# A minibinder on the β-sheet of an LppA family lipoprotein

The starting design, an 81-residue minibinder, lays its fourth strand and second helix against the β-sheet of an LppA family lipoprotein from Oerskovia jenensis, while its third helix leans on a neighbouring loop. All structures and binding outcomes here are computed, and none comes from an assay.

Target: MNTVFRRSVALVTGLLVAGLATGCATERSVDSMQDVKVVAEQGEELLAEVRTAIDQAVGPVTWDEMDASHFTETGEKVDGFRLARYTSANWVVQEPLIADPDRWTAALQATEATLQDHGYSTDTQILGTDKHAVVVWHDDTGRSIELGSSKATVLYFESGPQLGDPVDQ

Starting binder: MKEEDRRKQEEAIRELSKIPGLEIEADGDVLSIIIKGASLKYDQEEGTLWNEDPLKMAKYFLKLPKSSQKRINEIIDKLIE

Folding the sequences together gives this model.
Amino acid sequence: MNTVFRRSVALVTGLLVAGLATGCATERSVDSMQDVKVVAEQGEELLAEVRTAIDQAVGPVTWDEMDASHFTETGEKVDGFRLARYTSANWVVQEPLIADPDRWTAALQATEATLQDHGYSTDTQILGTDKHAVVVWHDDTGRSIELGSSKATVLYFESGPQLGDPVDQ
Amino acid sequence: MKEEDRRKQEEAIRELSKIPGLEIEADGDVLSIIIKGASLKYDQEEGTLWNEDPLKMAKYFLKLPKSSQKRINEIIDKLIE
Repeated sequence: MNTVFRRSVALVTGLLVAGLATGCATERSVDSMQDVKVVAEQGEELLAEVRTAIDQAVGPVTWDEMDASHFTETGEKVDGFRLARYTSANWVVQEPLIADPDRWTAALQATEATLQDHGYSTDTQILGTDKHAVVVWHDDTGRSIELGSSKATVLYFESGPQLGDPVDQ
Repeated sequence: MKEEDRRKQEEAIRELSKIPGLEIEADGDVLSIIIKGASLKYDQEEGTLWNEDPLKMAKYFLKLPKSSQKRINEIIDKLIE
């Protein structure tokens, strides 16, 4: 039960391996970092695309925007910039999509298909059981999208460390 | 928070506290399972389950003994019933 989605959807052998090969080195060079504000805008656009894809796949649902988005300084500095991280709001559906395996599978597939078009890994980090799960996709710049389901369903974006303000400001 | 939800949260705290390597926090409706600064959170009122710092959480969770991983998931299942 430790890799619910991977076993039930033919990703079973990839439970750690194919996608984890890219994700095992979560550290990135500064060359792949971007202005965190630009990354935040891109993340919000991607979240909207994912919400639309899920709506189409599982039937229209109502998304509530919860836990306001924010920027956090990591405390690290690289090449004259402070590093910062963006975390989106939690986008919440007041339905346990995981309670209906067909709807949950459809939501996961729609999310994965959308994210593949944006260079996110097909390797999925799944924590959970058949009653709750949290699934994470990431790209090679440290950006991630998380989709989780229990009594409610939560979608959000986190940028990982990106370029914040210049140090001498 | 409802009395039954409080009972479930208290039971989860008791059971999670038996697992080495976890820091457990409760702040009102929100229970946090913390591993080296990354956290898995469950809000009893909202019914939402999510990670903070999800890549680190996944990494650290996978390094726990398999029995601990399984037990954490079982405890979460009971918490969300």

On the binder's strand 4, G47 makes backbone hydrogen bonds to the target's S150–A152 loop, T48 and L49 rest on hydrophobic patches, and N51 meets target E146 and Y156. On helix 3, N73 and D77 hydrogen-bond to target H132. Every substitution below is in the binder, and each mutant is compared with its parent, the best design up to that point.

## Strand 4 and its neighbours

The mutant carrying E52->D and P54->D is predicted to match the parent. Position 52 is peripheral either way. P54 sits on target V136; aspartate keeps that contact and adds hydrogen bonds to target S144 and Y156. However, both new carboxylates lie near target E158, and D54 also approaches E146, so repulsion may cancel the gain.

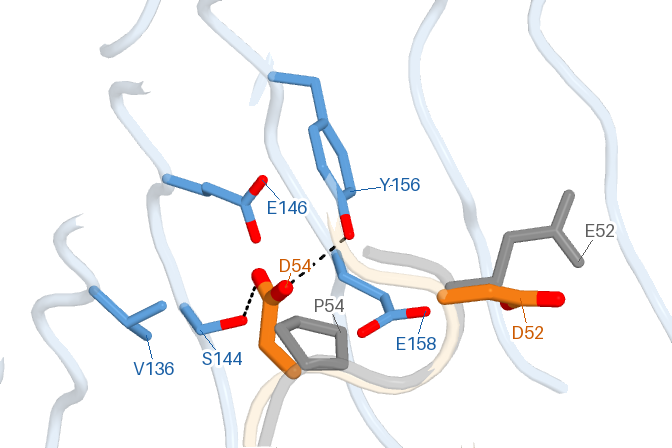
E52->D and P54->D by target V136, S144, E146, Y156 and E158, with old side chains gray, new ones orange and target residues blue. Each close-up shows one of several predicted models, with close polar atoms joined by dashes; the description keeps to bonds found in a majority of the models.

Predicted binding deteriorates sharply after L49->M and N73->Q. Methionine keeps the leucine's contacts with target H132 and V134 and extends to S150. The longer glutamine finds the backbone of target G128 but gives up asparagine's hydrogen bond to H132. That loss is a plausible cause, though the substitutions are not tested separately.

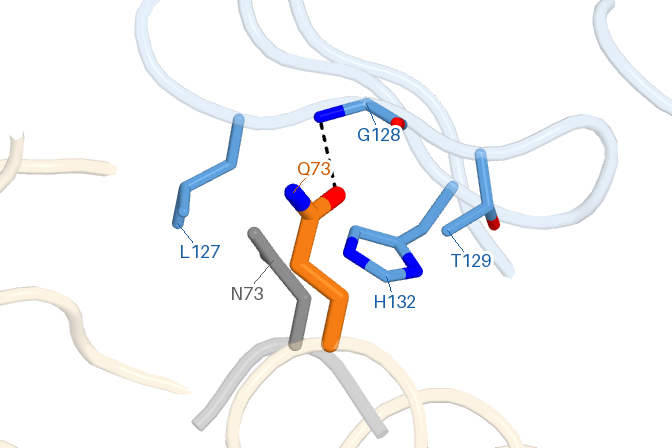
N73->Q beside target L127, G128, T129 and H132.

With T48->F and M57->F, computed binding falls below the parent's. F48 spreads from the threonine's patch, target V92 and V154, onto N90 and A152. On helix 2, F57 settles against target L127, which methionine only grazes. Meanwhile binder N51 loses a hydrogen bond to target E146, hinting that the rings disturb the fit.

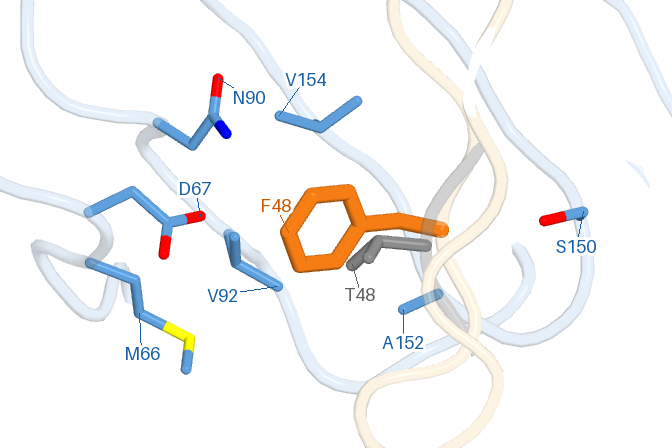
T48->F among target N90, V92, A152 and V154.

## Helix 3 and the T129–H132 loop

The predicted effect of N73->A with D77->N is strongly negative. In the parent, both residues hydrogen-bond to target H132, and D77 also bonds to T129. Alanine removes one polar group and asparagine neutralizes the other. The mutant cannot be placed reliably on the target, so its contacts are unknown, but the pair looks like an anchor.

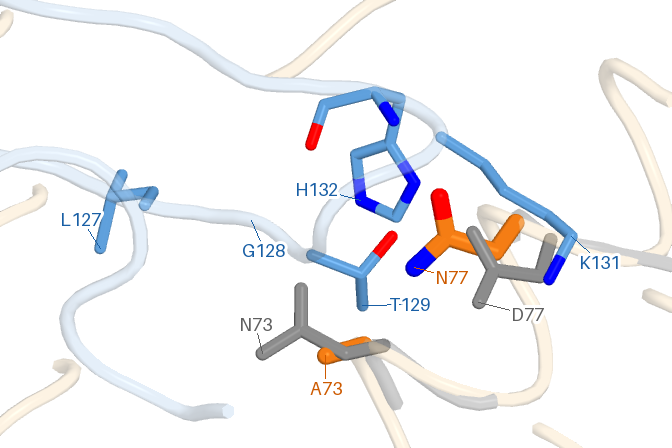
N73->A and D77->N, laid onto the parent's pose, near target T129, K131 and H132.

The M57->K, D77->E mutant is expected to bind far less tightly than the parent. K57, like the methionine, hardly reaches the target. E77 keeps its charge but loses the bonds to target T129 and H132 and approaches the acidic D130. Binder N73 loses its H132 bond too. One extra methylene seems enough to upset this network, although the lysine may contribute.

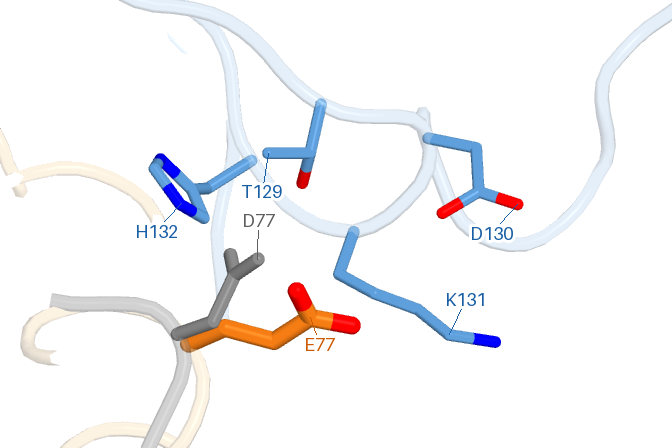
D77->E beside target T129, D130, K131 and H132.

The mutant carrying D53->E and I80->V outperforms the parent in the prediction. In the loop after strand 4, E53 keeps the salt bridge to target R85, now also lies against that arginine, and makes a backbone hydrogen bond to E158. V80 retains target S150 while withdrawing from H132. Glutamate's reach is an attractive explanation, but either change could be responsible. Both pass into the new parent.

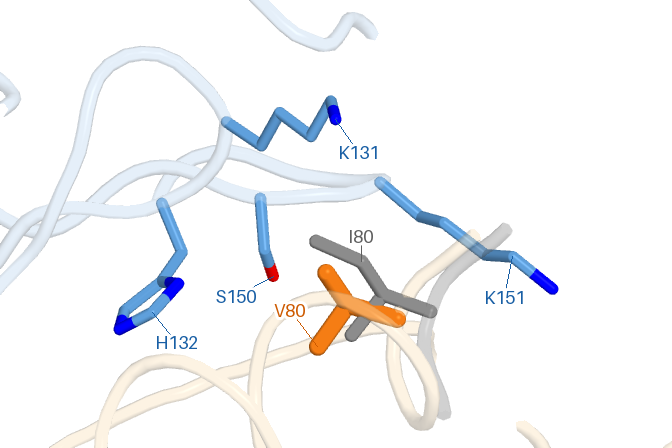
I80->V near target K131, H132, S150 and K151.

## The face of the sheet

Modelled binding deteriorates after L49->Y. Tyrosine keeps target H132 and V134 and adds L127, A133 and S150, so lost contacts cannot explain the result. The site probably suits a compact aliphatic residue better than a rigid, polar-tipped ring, which also fits the poor showing of the mutant containing the longer methionine.

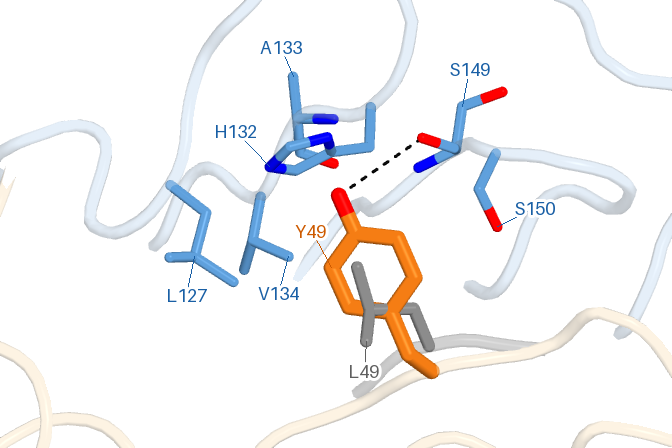
L49->Y among target L127, H132, A133, V134 and S150.

With N51->F and N73->F, predicted binding drops relative to the parent. F51 keeps the backbone bonds to target E146 and Y156 and trades its side-chain bond to E146 for contact with L127, V134 and V136. F73 covers the target loop but cannot hydrogen-bond to H132, and binder G47 loses its bond to target S150. The added hydrophobic surface apparently fails to repay these losses.

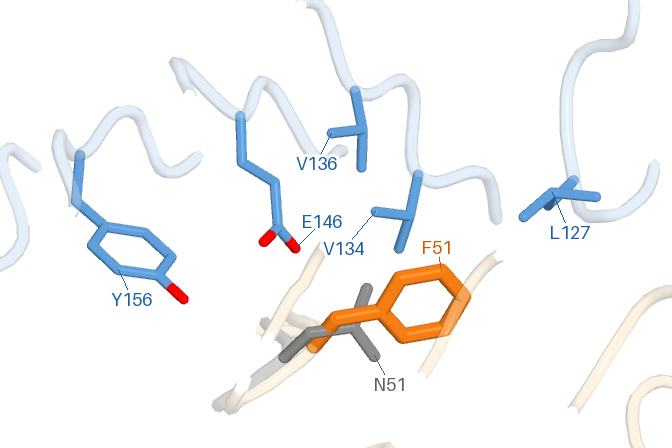
N51->F near target L127, V134, V136, E146 and Y156.

The computed effect of L40->I with L55->F is neutral. On strand 3, I40 reaches target L127, whereas leucine only brushes V134. On helix 2, F55 keeps target H138 but leaves L20 and C24. These are exchanges of one nonpolar side chain for another, which both sites seem to tolerate.

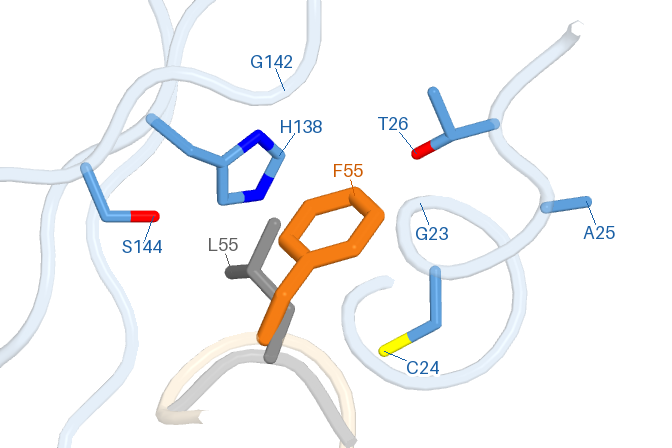
L55->F near target C24, H138, G142 and S144.

## The rim near K151 and D67

The V80->W mutant is expected to bind less tightly than the parent. Valine touches just target S150, while tryptophan also lies against K131 and K151 and hydrogen-bonds to the K131 backbone. Next door, binder E81 loses its backbone bond to K151, suggesting that the indole displaces the binder's C-terminus.

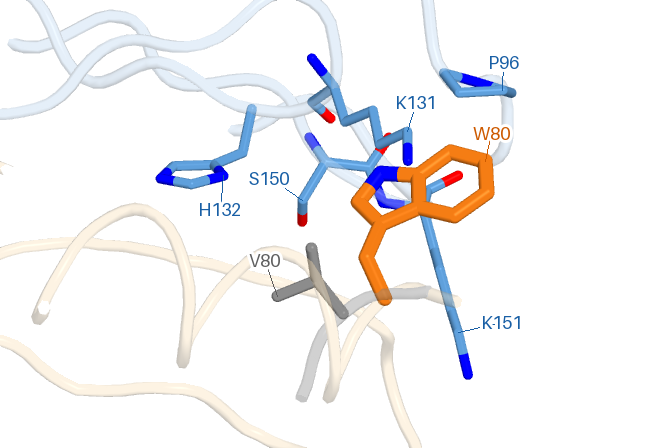
V80->W beside target K131, S150 and K151.

The mutant carrying E46->D is predicted to bind about as well as the parent. In the loop before strand 4, both acids lean on target M66, and the shorter one no longer sits close to D67. Any relief from repulsion appears too small to matter.

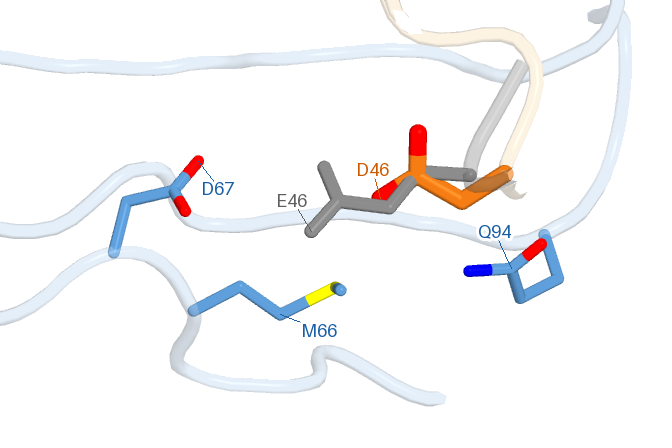
E46->D near target M66, D67 and Q94.

Predicted binding remains comparable after K8->R and E81->S. On helix 1, arginine leaves a positive charge near target K151, just as lysine does. S81 loses the backbone bond to K151 with no evident cost, so that bond alone is unlikely to explain the tryptophan result.

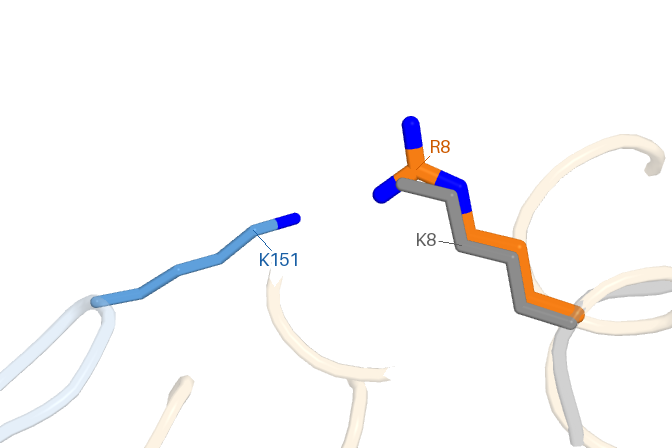
K8->R near target K151.

## The centre of the site and its flanks

With N51->A, computed binding improves over the parent. Alanine gives up the side-chain bond to target E146 but keeps the backbone bonds to E146 and Y156. The binder shifts: its L40 meets target L127, A58 meets I126, and N73 gains a bond to the G128 backbone, though E53 lies less closely against R85. A small side chain here probably lets the surrounding surfaces settle together. A51 is carried forward.

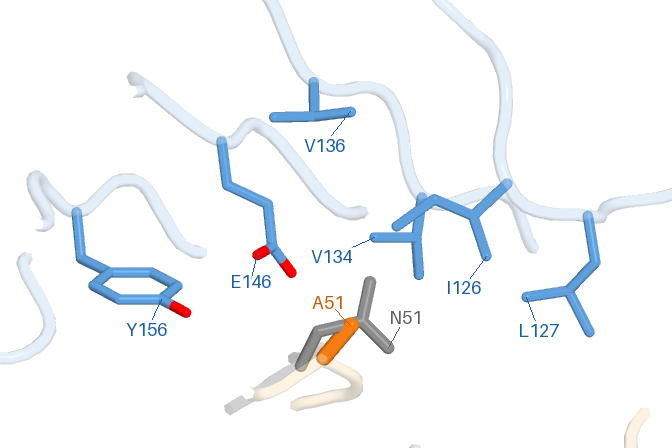
N51->A near target L127, V134, V136, E146 and Y156.

The predicted effect of E46->K with A58->V is positive. K46 stays on target M66 and turns the repulsion from D67 into a salt bridge. On helix 2, V58 adds target T124 to the alanine's contact with I126. Binder E53 returns against R85, while G47 loses its backbone bond to K151. Both substitutions make chemical sense, their contributions cannot be separated, and both join the parent.

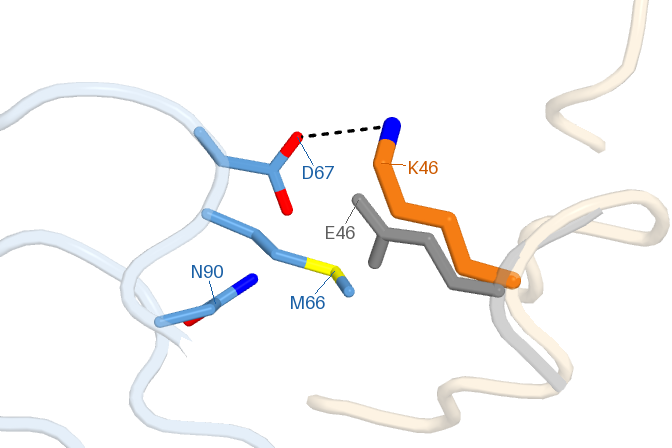
E46->K beside target M66, D67 and N90.

The E53->K, L55->I mutant is expected to bind about as well as the parent. K53 replaces the salt bridge to target R85 with a like-charge encounter, yet keeps the backbone bond to E158. I55 adds target S144 to H138 and G142. Either isoleucine compensates, or the salt bridge matters less than it appears to.

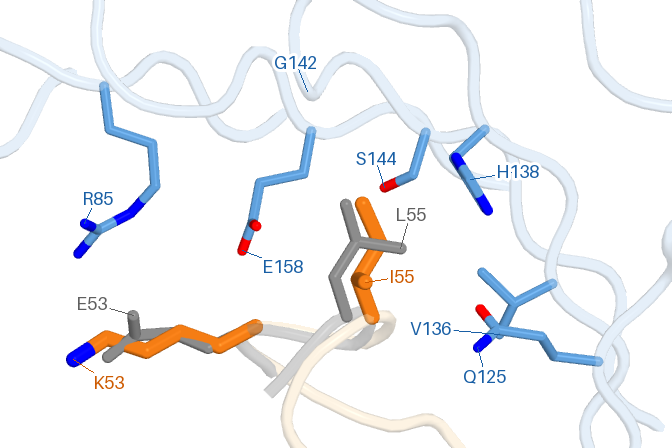
E53->K and L55->I near target R85, H138, G142, S144 and E158.

The mutant carrying L40->V and I76->H underperforms the parent by a wide predicted margin. V40 still touches target L127. On helix 3, H76 keeps the isoleucine's contact with target H132 and adds L127, but the binder shifts, E53 loses its salt bridge to R85, and N73 leaves L127. A polar ring may fit poorly in this nonpolar spot, though the smaller valine could also be responsible.

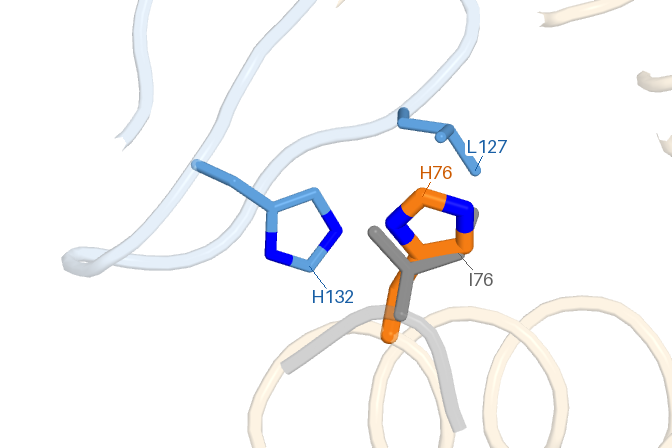
I76->H beside target L127 and H132.

## The whole interface

The best design combines E46->K, N51->A, D53->E, A58->V and I80->V. It is predicted to bind far better than the start, with a confidently modelled interface.

Final binder: MKEEDRRKQEEAIRELSKIPGLEIEADGDVLSIIIKGASLKYDQEKGTLWAEEPLKMVKYFLKLPKSSQKRINEIIDKLVE

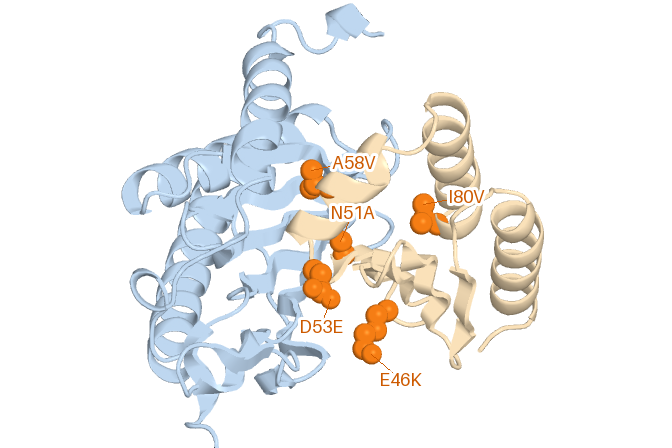
The final complex, with the target pale blue, the binder pale orange and side chains that differ from the start as orange spheres.

The predictions favor short polar side chains facing the target's T129–H132 loop. Binder N73 and D77 supply these, and every mutant that alters either fares worse, always with a second substitution present. Beside them, isoleucine at 76 and a small aliphatic residue at 80 are the preferred choices.

Along strand 4, the models favor backbone hydrogen bonds from G47 and A51, with modest side chains between: T48 on target V92 and V154, and L49 on H132 and V134. Alanine at 51 is the only gain traced to a single substitution. Helix 2 supplies nonpolar cover, with V58 on target T124 and I126 and F61 on L127.

At the edges, the best model places K46 opposite target D67 and E53 opposite R85, though the latter charge seems negotiable. The main thing to avoid is extra bulk: mutants with new rings at 48, 49, 51, 73, 76 or 80 all touch additional target residues, yet all are predicted to bind less well.